Reading an antibody interface on a Burkholderiales metal-binding protein

This site asks a binder to handle charge and grease side by side. An acidic helix, with nonpolar residues among its glutamates, leads through a loop carrying an aspartate, leucines and a proline into a strand bearing an arginine. A binder has to cover the nonpolar patches without burying unpaired charges. The target is a metal-binding protein from Burkholderiales, possibly a single domain of it, and the binder is an antibody Fv.

Target sequence: MSALIICTTCADGQGQALLEAVENEALARDWLLPVRGQACMAACKQSCTAALQGPGKHSYLFGQLAPDAASVDALLSVAAQHSEPGDGLLAWDRRPDRLKGGLVARLPPLGL

Starting design: VH: QVQLTESGPGLVAPSQSLSITCTVSGFSLTRYAVHWVRQPPGKGLEWLVVITSNGNIYYNSALKSRLSISKDNSKSQVFLKMNSLQTDDTAMYYCARGATMAYWGQGTTLTVSS VL: DIELTQSPATLSVTPGDSVSLSCRASQSVEEFLHWYQQKSHESPRLLIKYEDQLMSGIPSRFSGSGSGTDFTLSINSVETEDFGMYFCQQLANRTSTFGGGTKLEIK

Here is the predicted structure of the unmutated complex.
Amino acid sequence: MSALIICTTCADGQGQALLEAVENEALARDWLLPVRGQACMAACKQSCTAALQGPGKHSYLFGQLAPDAASVDALLSVAAQHSEPGDGLLAWDRRPDRLKGGLVARLPPLGL
Amino acid sequence: QVQLTESGPGLVAPSQSLSITCTVSGFSLTRYAVHWVRQPPGKGLEWLVVITSNGNIYYNSALKSRLSISKDNSKSQVFLKMNSLQTDDTAMYYCARGATMAYWGQGTTLTVSS
Amino acid sequence: DIELTQSPATLSVTPGDSVSLSCRASQSVEEFLHWYQQKSHESPRLLIKYEDQLMSGIPSRFSGSGSGTDFTLSINSVETEDFGMYFCQQLANRTSTFGGGTKLEIK
């Protein structure tokens, strides 16, 4: 399954706030999503960053996020898409606007 | 600063009903879930119920017939009611915030005794 | 309902010892397993969420491991402040359960 990872140390606590907002909105949507915190992902200039990873899947790093409804909704949307069967490639036309301009990195699946 | 404070009647007779309130500050009930957990004296923790940010409710199945939960977002209060109290409902009652329950109140003691 | 069985019920150790506390689930809870510490007369404190994520402010001598049905909380070099009760909690369905607890006490 896919993991959503949120940097907790950037932006004066906004990363921790984003983590908590995503966890609570997932629960409100009846979705048990294991959101993981990471103390540093070395992308502080991108202010509030989040990553998607999973076995056999492309990895993504998104920046320019905030603990607001648009960022939370966008992250949950791509987490659901990334969790679908397949290699985790997020189609451009299915990617929320919030995440189209803020992509920091996309990496191929591990081990191939 | 996130705070949760439980308040309740302290002492209640058997067969009566419990009503306890969790008053919160430093966050909005429209953004975070709140749970209730109890702990009988000298015993472990028992999860009771959650009310989610958008008002969905999930109960401990063993206690569901006796529990109800509601909230008033504008007053920042969550309300727990439990009917048909017995002496083994004597416990510390806690409220806790978040999907992963990272923030807890200090608890309020309920004693069920004649 | 998912039952959580913690063992041992009581663990007596000397400060400086390293210990492991077990939590076993009656069915898979995936990674939705959390660990709490509770000292006398205090509220529970979340130590580790999602099996191995150490909460901010918790000493690095605490760690979590395991998967599915078998989980371990480890304390490397126990300190006097670590004595108390430890509970595991599953949140793998819309509802939750706690384990019965392990008491960590001074030998």

All structures and outcomes here are computed, and none has been checked by experiment. H: and L: mark the binder's heavy and light chains, while residues without a prefix belong to the target. Numbering runs sequentially along each chain. Each variant is compared with the parent sequence, the best design so far, and its mutations are carried forward only if it ranks better.

Variant 1. Q: What happens with H:T52->V, H:Y58->W, H:A99->D and L:F32->T? A: The variant ranks far worse, with no reliable binding mode predicted. In the parent, H:T52 rests on L27, H:Y58 hydrogen-bonds to D30, and L:F32 covers L32 and P34. H:A99, in CDR-H3, nestles against E23, N24 and L27. An aspartate there would probably be repelled by E23, although any of the four mutations could contribute.

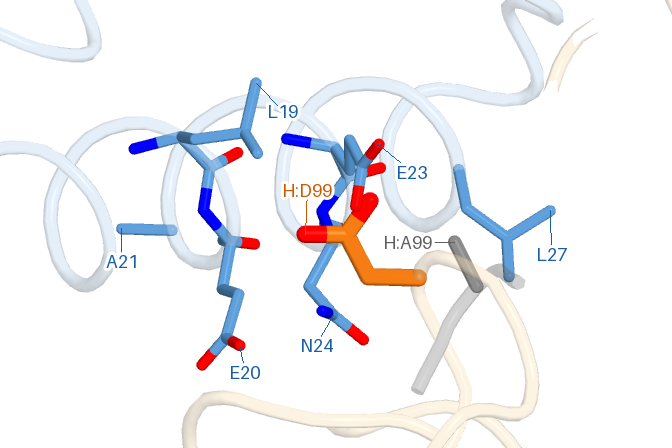
H:A99->D laid onto the parent's pose near E23, N24 and L27, with the old side chain gray, the new one orange and target residues blue. Throughout, dashed lines are the polar contacts of just the one model drawn; the description keeps to bonds found in a majority of the models.

Variant 2. Q: How does H:N54->G, in CDR-H2, fare? A: It ranks far worse, and the complex becomes uncertain. The asparagine lies against A28 and hydrogen-bonds to its backbone. Glycine offers no side chain and may also loosen the loop. As the only mutation, it accounts for the drop.

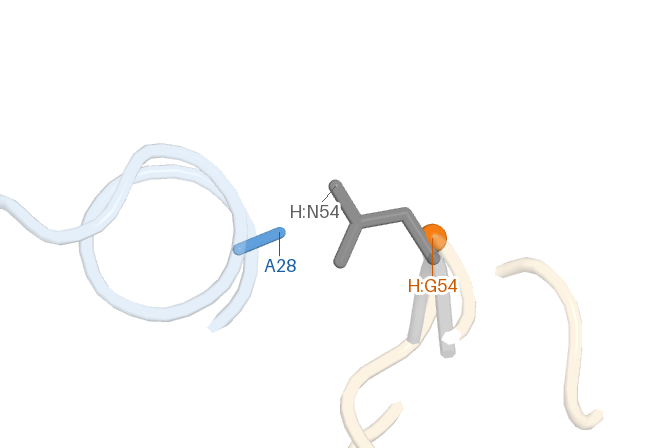
H:N54->G beside A28.

Variant 3. Q: What follows from L:F32->H in CDR-L1 with L:Y50->R in CDR-L2? A: The pair ranks far worse and has no dependable placement. Both original rings lie on P34, and L:F32 also reaches L32. More polar side chains plausibly suit this nonpolar patch poorly.

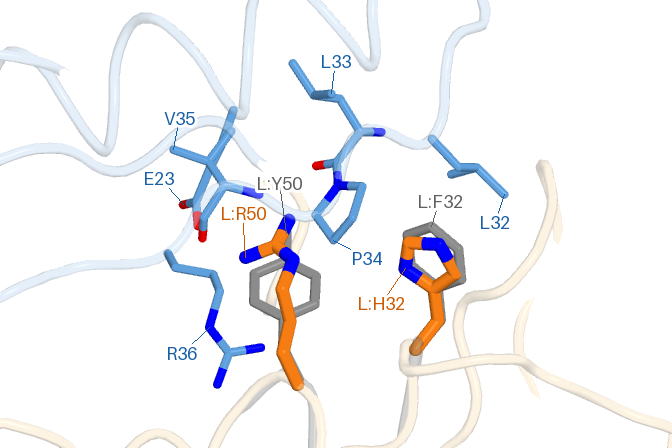
L:Y50->R and L:F32->H laid onto the parent's pose around L32, P34 and R36.

Variant 4. Q: How do H:G98->N, L:F32->W, L:K49->L and L:Q53->E compare with the parent? A: They rank far worse, leaving the docking unresolved. Leucine cannot replace the salt bridge from the framework residue L:K49 to E23, and tryptophan may crowd L32 and P34. H:G98 only grazes N24 in the parent, while L:Q53 meets R36 and the G37 backbone. No single cause is isolated.

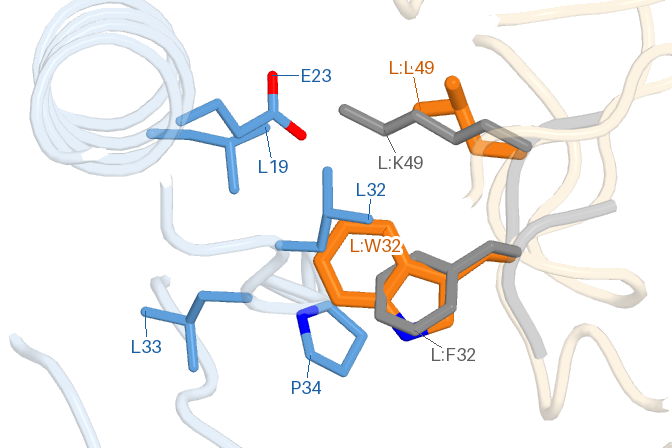
L:F32->W and L:K49->L laid onto the parent's pose near E23, L32 and P34.

Variant 5. Q: What about L:K49->N with L:Y50->F? A: This ranks far worse, without a trustworthy pose. Phenylalanine keeps the ring that lies on P34, whereas asparagine is shorter than lysine and uncharged. Losing the salt bridge to E23 is therefore the likelier cause.

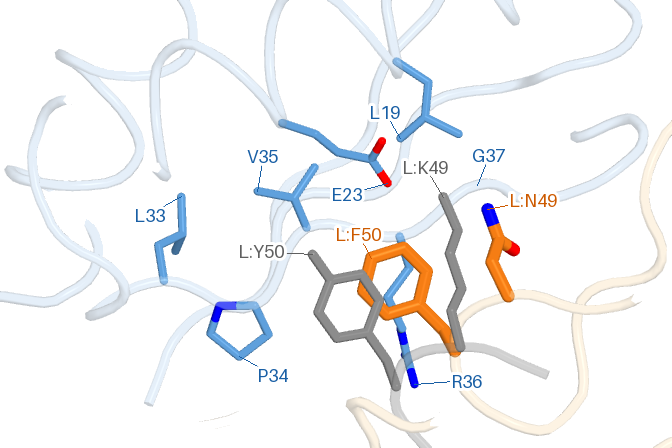
L:Y50->F and L:K49->N near E23, P34 and R36.

Variant 6. Q: What does H:R97->N do in CDR-H3? A: The ranking is about the same. The salt bridge to E20 disappears, and the asparagine finds no steady partner. H:Y32 gains a hydrogen bond to E20, which may compensate, while H:Y58 trades its hydrogen bond to D30 for packing. This particular charge pair appears dispensable.

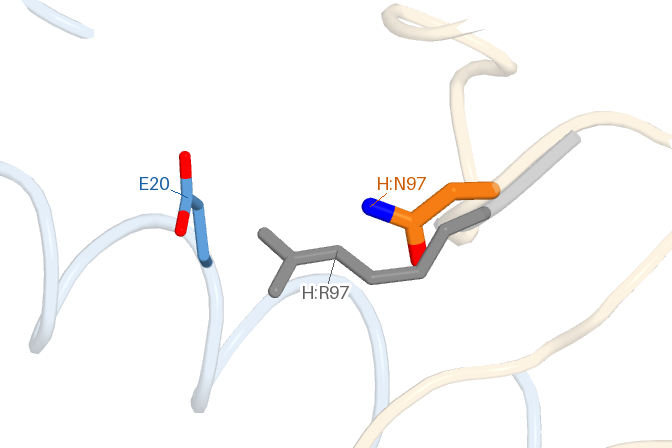
H:R97->N beside E20.

Variant 7. Q: How does H:S53->I, in CDR-H2, fare? A: It ranks better and becomes the parent sequence. Serine only brushes N24 and A28, while isoleucine fits against N24, E25 and A28, probably filling spare room along the helix. H:Y32 gains a hydrogen bond to E20, and H:Y58 one to the L27 backbone. H:N54 largely lets go of A28, so that contact alone may not explain variant 2.

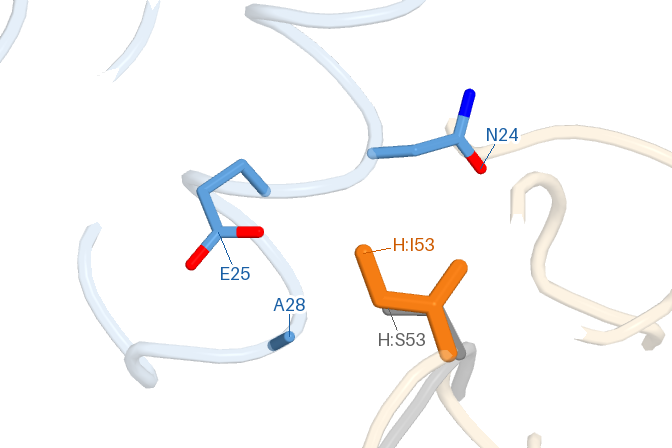
H:S53->I beside N24, E25 and A28.

Variant 8. Q: What results from H:N56->D in CDR-H2 with L:F32->Y? A: The variant ranks far worse. Tyrosine keeps the packing on L32, L33 and P34 and adds a hydrogen bond to the L33 backbone. Aspartate, however, loses the bond from H:N56 to the A28 backbone, as expected of a group that cannot donate to a carbonyl. Backbone bonds from H:Y58 to L27 and L:Q53 to V35 also go. The aspartate is the more obvious suspect, though it is not tested alone.

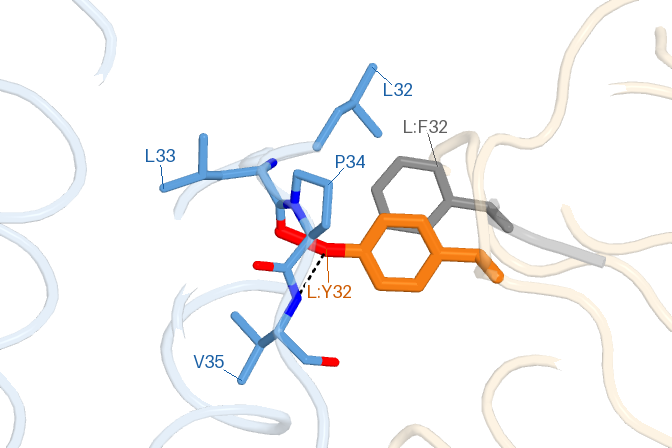
L:F32->Y beside L32, L33 and P34.

Variant 9. Q: Where do H:T52->I, H:I53->V, H:N54->H and L:E31->D land? A: They rank far worse, and no clear complex emerges. Three mutations reshape the part of CDR-H2 that faces the helix, where H:T52 covers L27 and A28 and H:I53 covers N24, E25 and A28. The fourth shortens the side chain that pairs with R36 in this parent. Either a poorer fit or a shorter reach could be responsible.

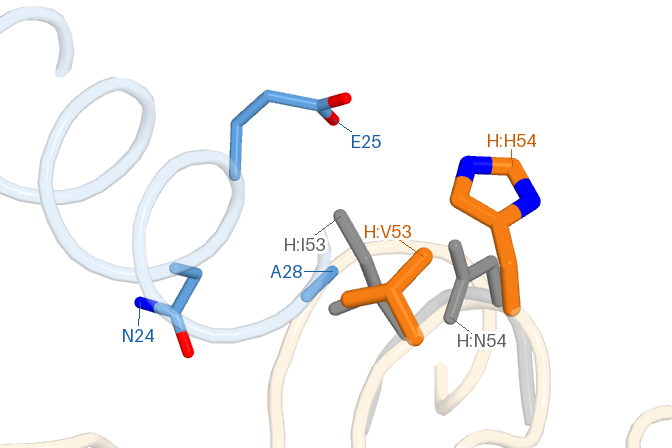
H:I53->V and H:N54->H laid onto the parent's pose near N24, E25 and A28.

Variant 10. Q: What is the effect of H:Y32->L, H:A33->W, H:Y58->I and L:Q53->N? A: The set ranks far worse, with its placement in doubt. H:A33, in CDR-H1, sits close enough to bond to N24 through its backbone, so tryptophan may not fit. The other mutations remove hydroxyls bonded to E20 and the L27 backbone and shorten the amide that reaches V35 and G37.

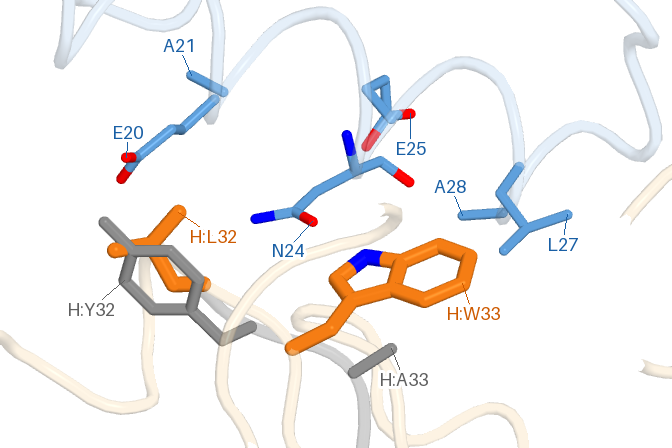
H:A33->W and H:Y32->L near E20, N24 and L27.

Variant 11. Q: How do H:I53->Y, H:N56->H, H:R97->Y and L:F32->M perform? A: They rank worse. H:Y53 keeps the helix packing and adds a hydrogen bond to E25. Against that, H:H56 loses the A28 backbone bond, H:Y97 loses the E20 salt bridge, and L:M32 holds L32 but not L33 or P34. Given variant 6, the losses at H:56 and L:32 probably matter more than the salt bridge.

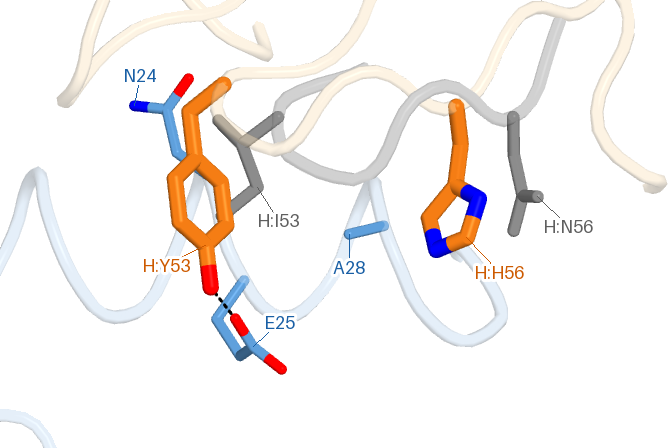
H:I53->Y and H:N56->H beside N24, E25 and A28.

Variant 12. Q: What comes of H:G98->L, H:A99->T, L:E51->N and L:N93->G? A: The result ranks far worse and lacks a credible pose. L:E51 has no steady contact in the parent, and L:N93 only skims L32. Suspicion falls on CDR-H3, where larger side chains could push the loop off the helix and break the backbone bond from H:A99 to N24.

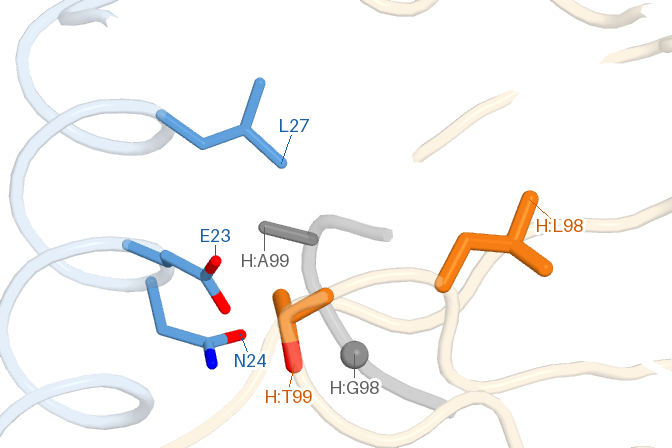
H:A99->T and H:G98->L laid onto the parent's pose near E23, N24 and L27.

Variant 13. Q: What happens when H:I53->S accompanies L:Q53->E? A: The ranking is essentially unchanged. Serine gives up the helix packing, and H:N54 returns to A28. The glutamate in CDR-L2 lies on R36 and G37, keeping the G37 backbone bond but losing the one to V35. Its charge near R36 may offset the missing isoleucine, although no salt bridge is seen.

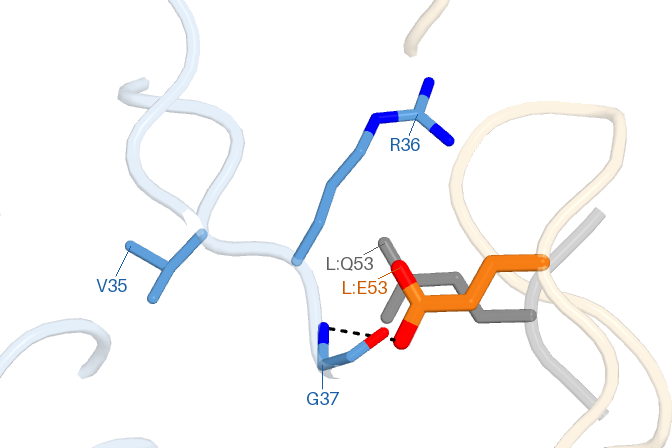
L:Q53->E beside V35, R36 and G37.

Variant 14. Q: How does L:Y50->F fare with L:S96->F in CDR-L3? A: The pair ranks better and is carried into the parent sequence. In the outgoing parent, L:Y50 hydrogen-bonds to E23 and leans on E23 and V35, whereas phenylalanine settles on L32 and P34. L:F96 lightly touches L27 where serine had no steady contact, and L:L91 gains packing on L32. Fuller nonpolar coverage is a plausible reason, but the credit cannot be divided.

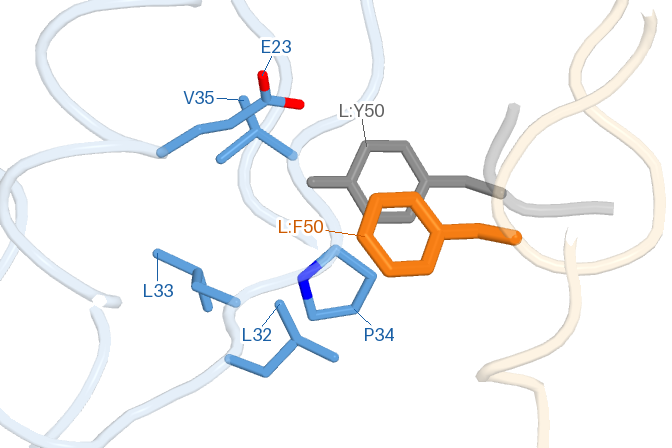
L:Y50->F among E23, L32, P34 and V35.

Variant 15. Q: What do H:N54->W and L:R94->N bring? A: They rank far worse, and the predicted docking is unreliable. Asparagine removes the CDR-L3 salt bridge to D30. H:N54 has only marginal contact with A28 in this parent, so any harm from tryptophan might come through crowding or loop shape. The two effects cannot be separated.

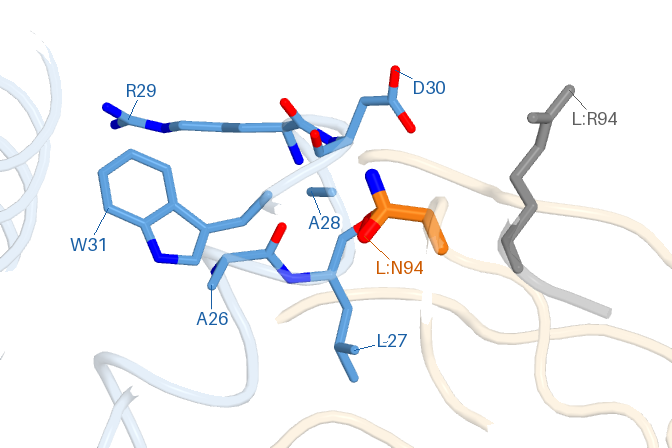
L:R94->N near L27, A28 and D30.

Variant 16. Q: How do H:Y32->F, H:A102->D, L:F50->Y and L:T95->R compare? A: They rank about level with the parent. H:F32 stays on E20 without the hydrogen bond, H:D102 brings a like charge near E20, and L:R95 makes no steady contact. L:Y50 withdraws from L32 and P34. The contacts look poorer and do not explain the unchanged ranking, though it hints that L:F96 contributes to the earlier gain.

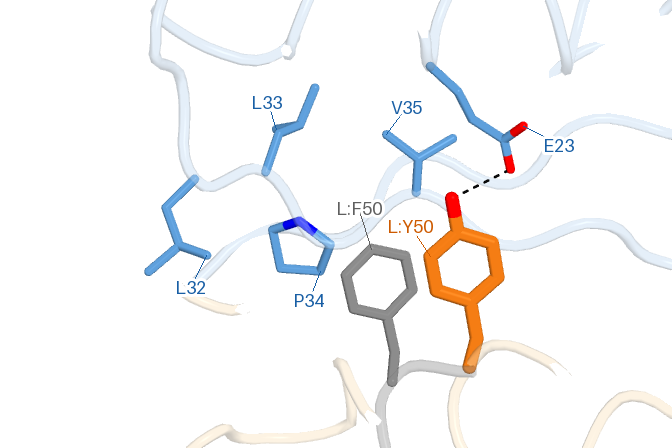
L:F50->Y near E23, L32, P34 and V35.

Variant 17. Q: What follows from H:R31->S, H:I53->L, H:G98->R and L:F32->I? A: The variant ranks far worse, with no convincing arrangement on the target. H:R31 and H:G98 only graze N24 in the parent, while H:I53 and L:F32 cover the helix and loop respectively. Arginine might seem suited to an acidic helix, but replacing glycine could distort or crowd CDR-H3. Every variant that changes H:G98 ranks far worse, always alongside other mutations.

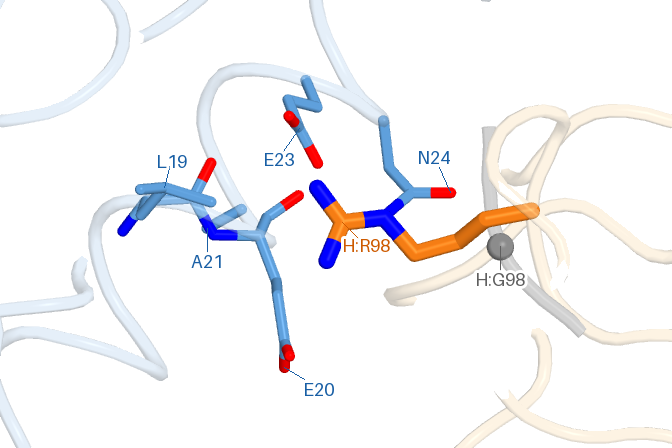
H:G98->R laid onto the parent's pose near E20, E23 and N24.

Variant 18. Q: What is the outcome of H:Y32->F, H:Y58->R, L:F32->L and L:R94->S? A: This ranks better, and all four mutations are kept. The salt bridge to D30 changes hands. H:R58 now supplies it, giving up the tyrosine's packing and backbone bonds at L27 and D30, while L:S94 hydrogen-bonds to D30. L:L32 still covers the target's L32 and P34, L:F96 gains packing on L32, and H:F32 stays on E20 without a hydrogen bond. The rearrangement around D30 may help, but no mutation is isolated.

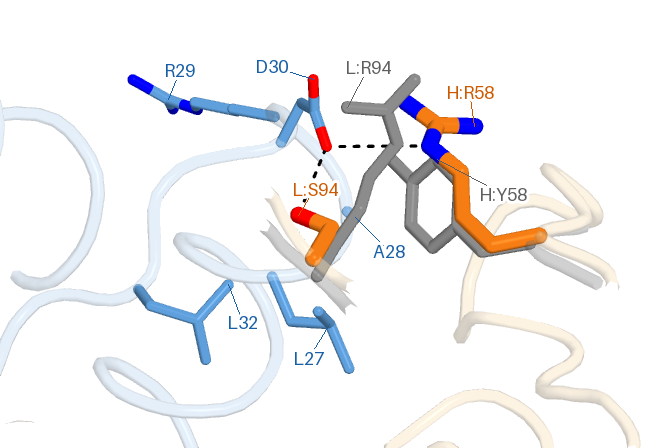
H:Y58->R and L:R94->S around L27, D30 and L32.

Variant 18 is the best design overall. It ranks far better than the start and has a confidently predicted interface. It carries H:Y32->F, H:S53->I, H:Y58->R, L:F32->L, L:Y50->F, L:R94->S and L:S96->F.

Final design: VH: QVQLTESGPGLVAPSQSLSITCTVSGFSLTRFAVHWVRQPPGKGLEWLVVITINGNIRYNSALKSRLSISKDNSKSQVFLKMNSLQTDDTAMYYCARGATMAYWGQGTTLTVSS VL: DIELTQSPATLSVTPGDSVSLSCRASQSVEELLHWYQQKSHESPRLLIKFEDQLMSGIPSRFSGSGSGTDFTLSINSVETEDFGMYFCQQLANSTFTFGGGTKLEIK

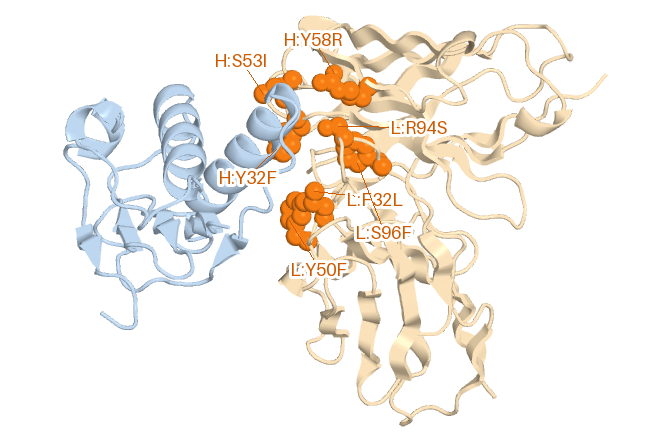
The whole final complex, with the target pale blue, the binder pale orange and side chains that differ from the start as orange spheres.

Along this target's helix, the predictions favor a close fit. Isoleucine at H:53, packed on N24 and E25, is the one gain shown by a single mutation. Small residues at H:33, H:98 and H:99 appear to let the binder's backbone approach N24, while H:T52 covers L27 and A28. Asparagine is favored at H:56, where it bonds to the A28 backbone, and at H:54, where its role is less clear.

On the loop, the predictions favor nonpolar cover for L32 and P34, supplied by leucine at L:32 and L:91 and phenylalanine at L:50 and L:96. Around that patch they favor complementary charges: L:K49 for E23, an arginine for D30, and L:D52 for R36, with L:Q53 bonding to the neighboring backbone. The pairing of H:R97 with E20 seems optional.

The changes to avoid are glycine at H:54 and, on the weaker evidence of combined mutations, larger residues at H:33, H:98 or H:99, polar residues at L:32, loss of H:N56 or L:K49, and leaving D30 without a positive partner.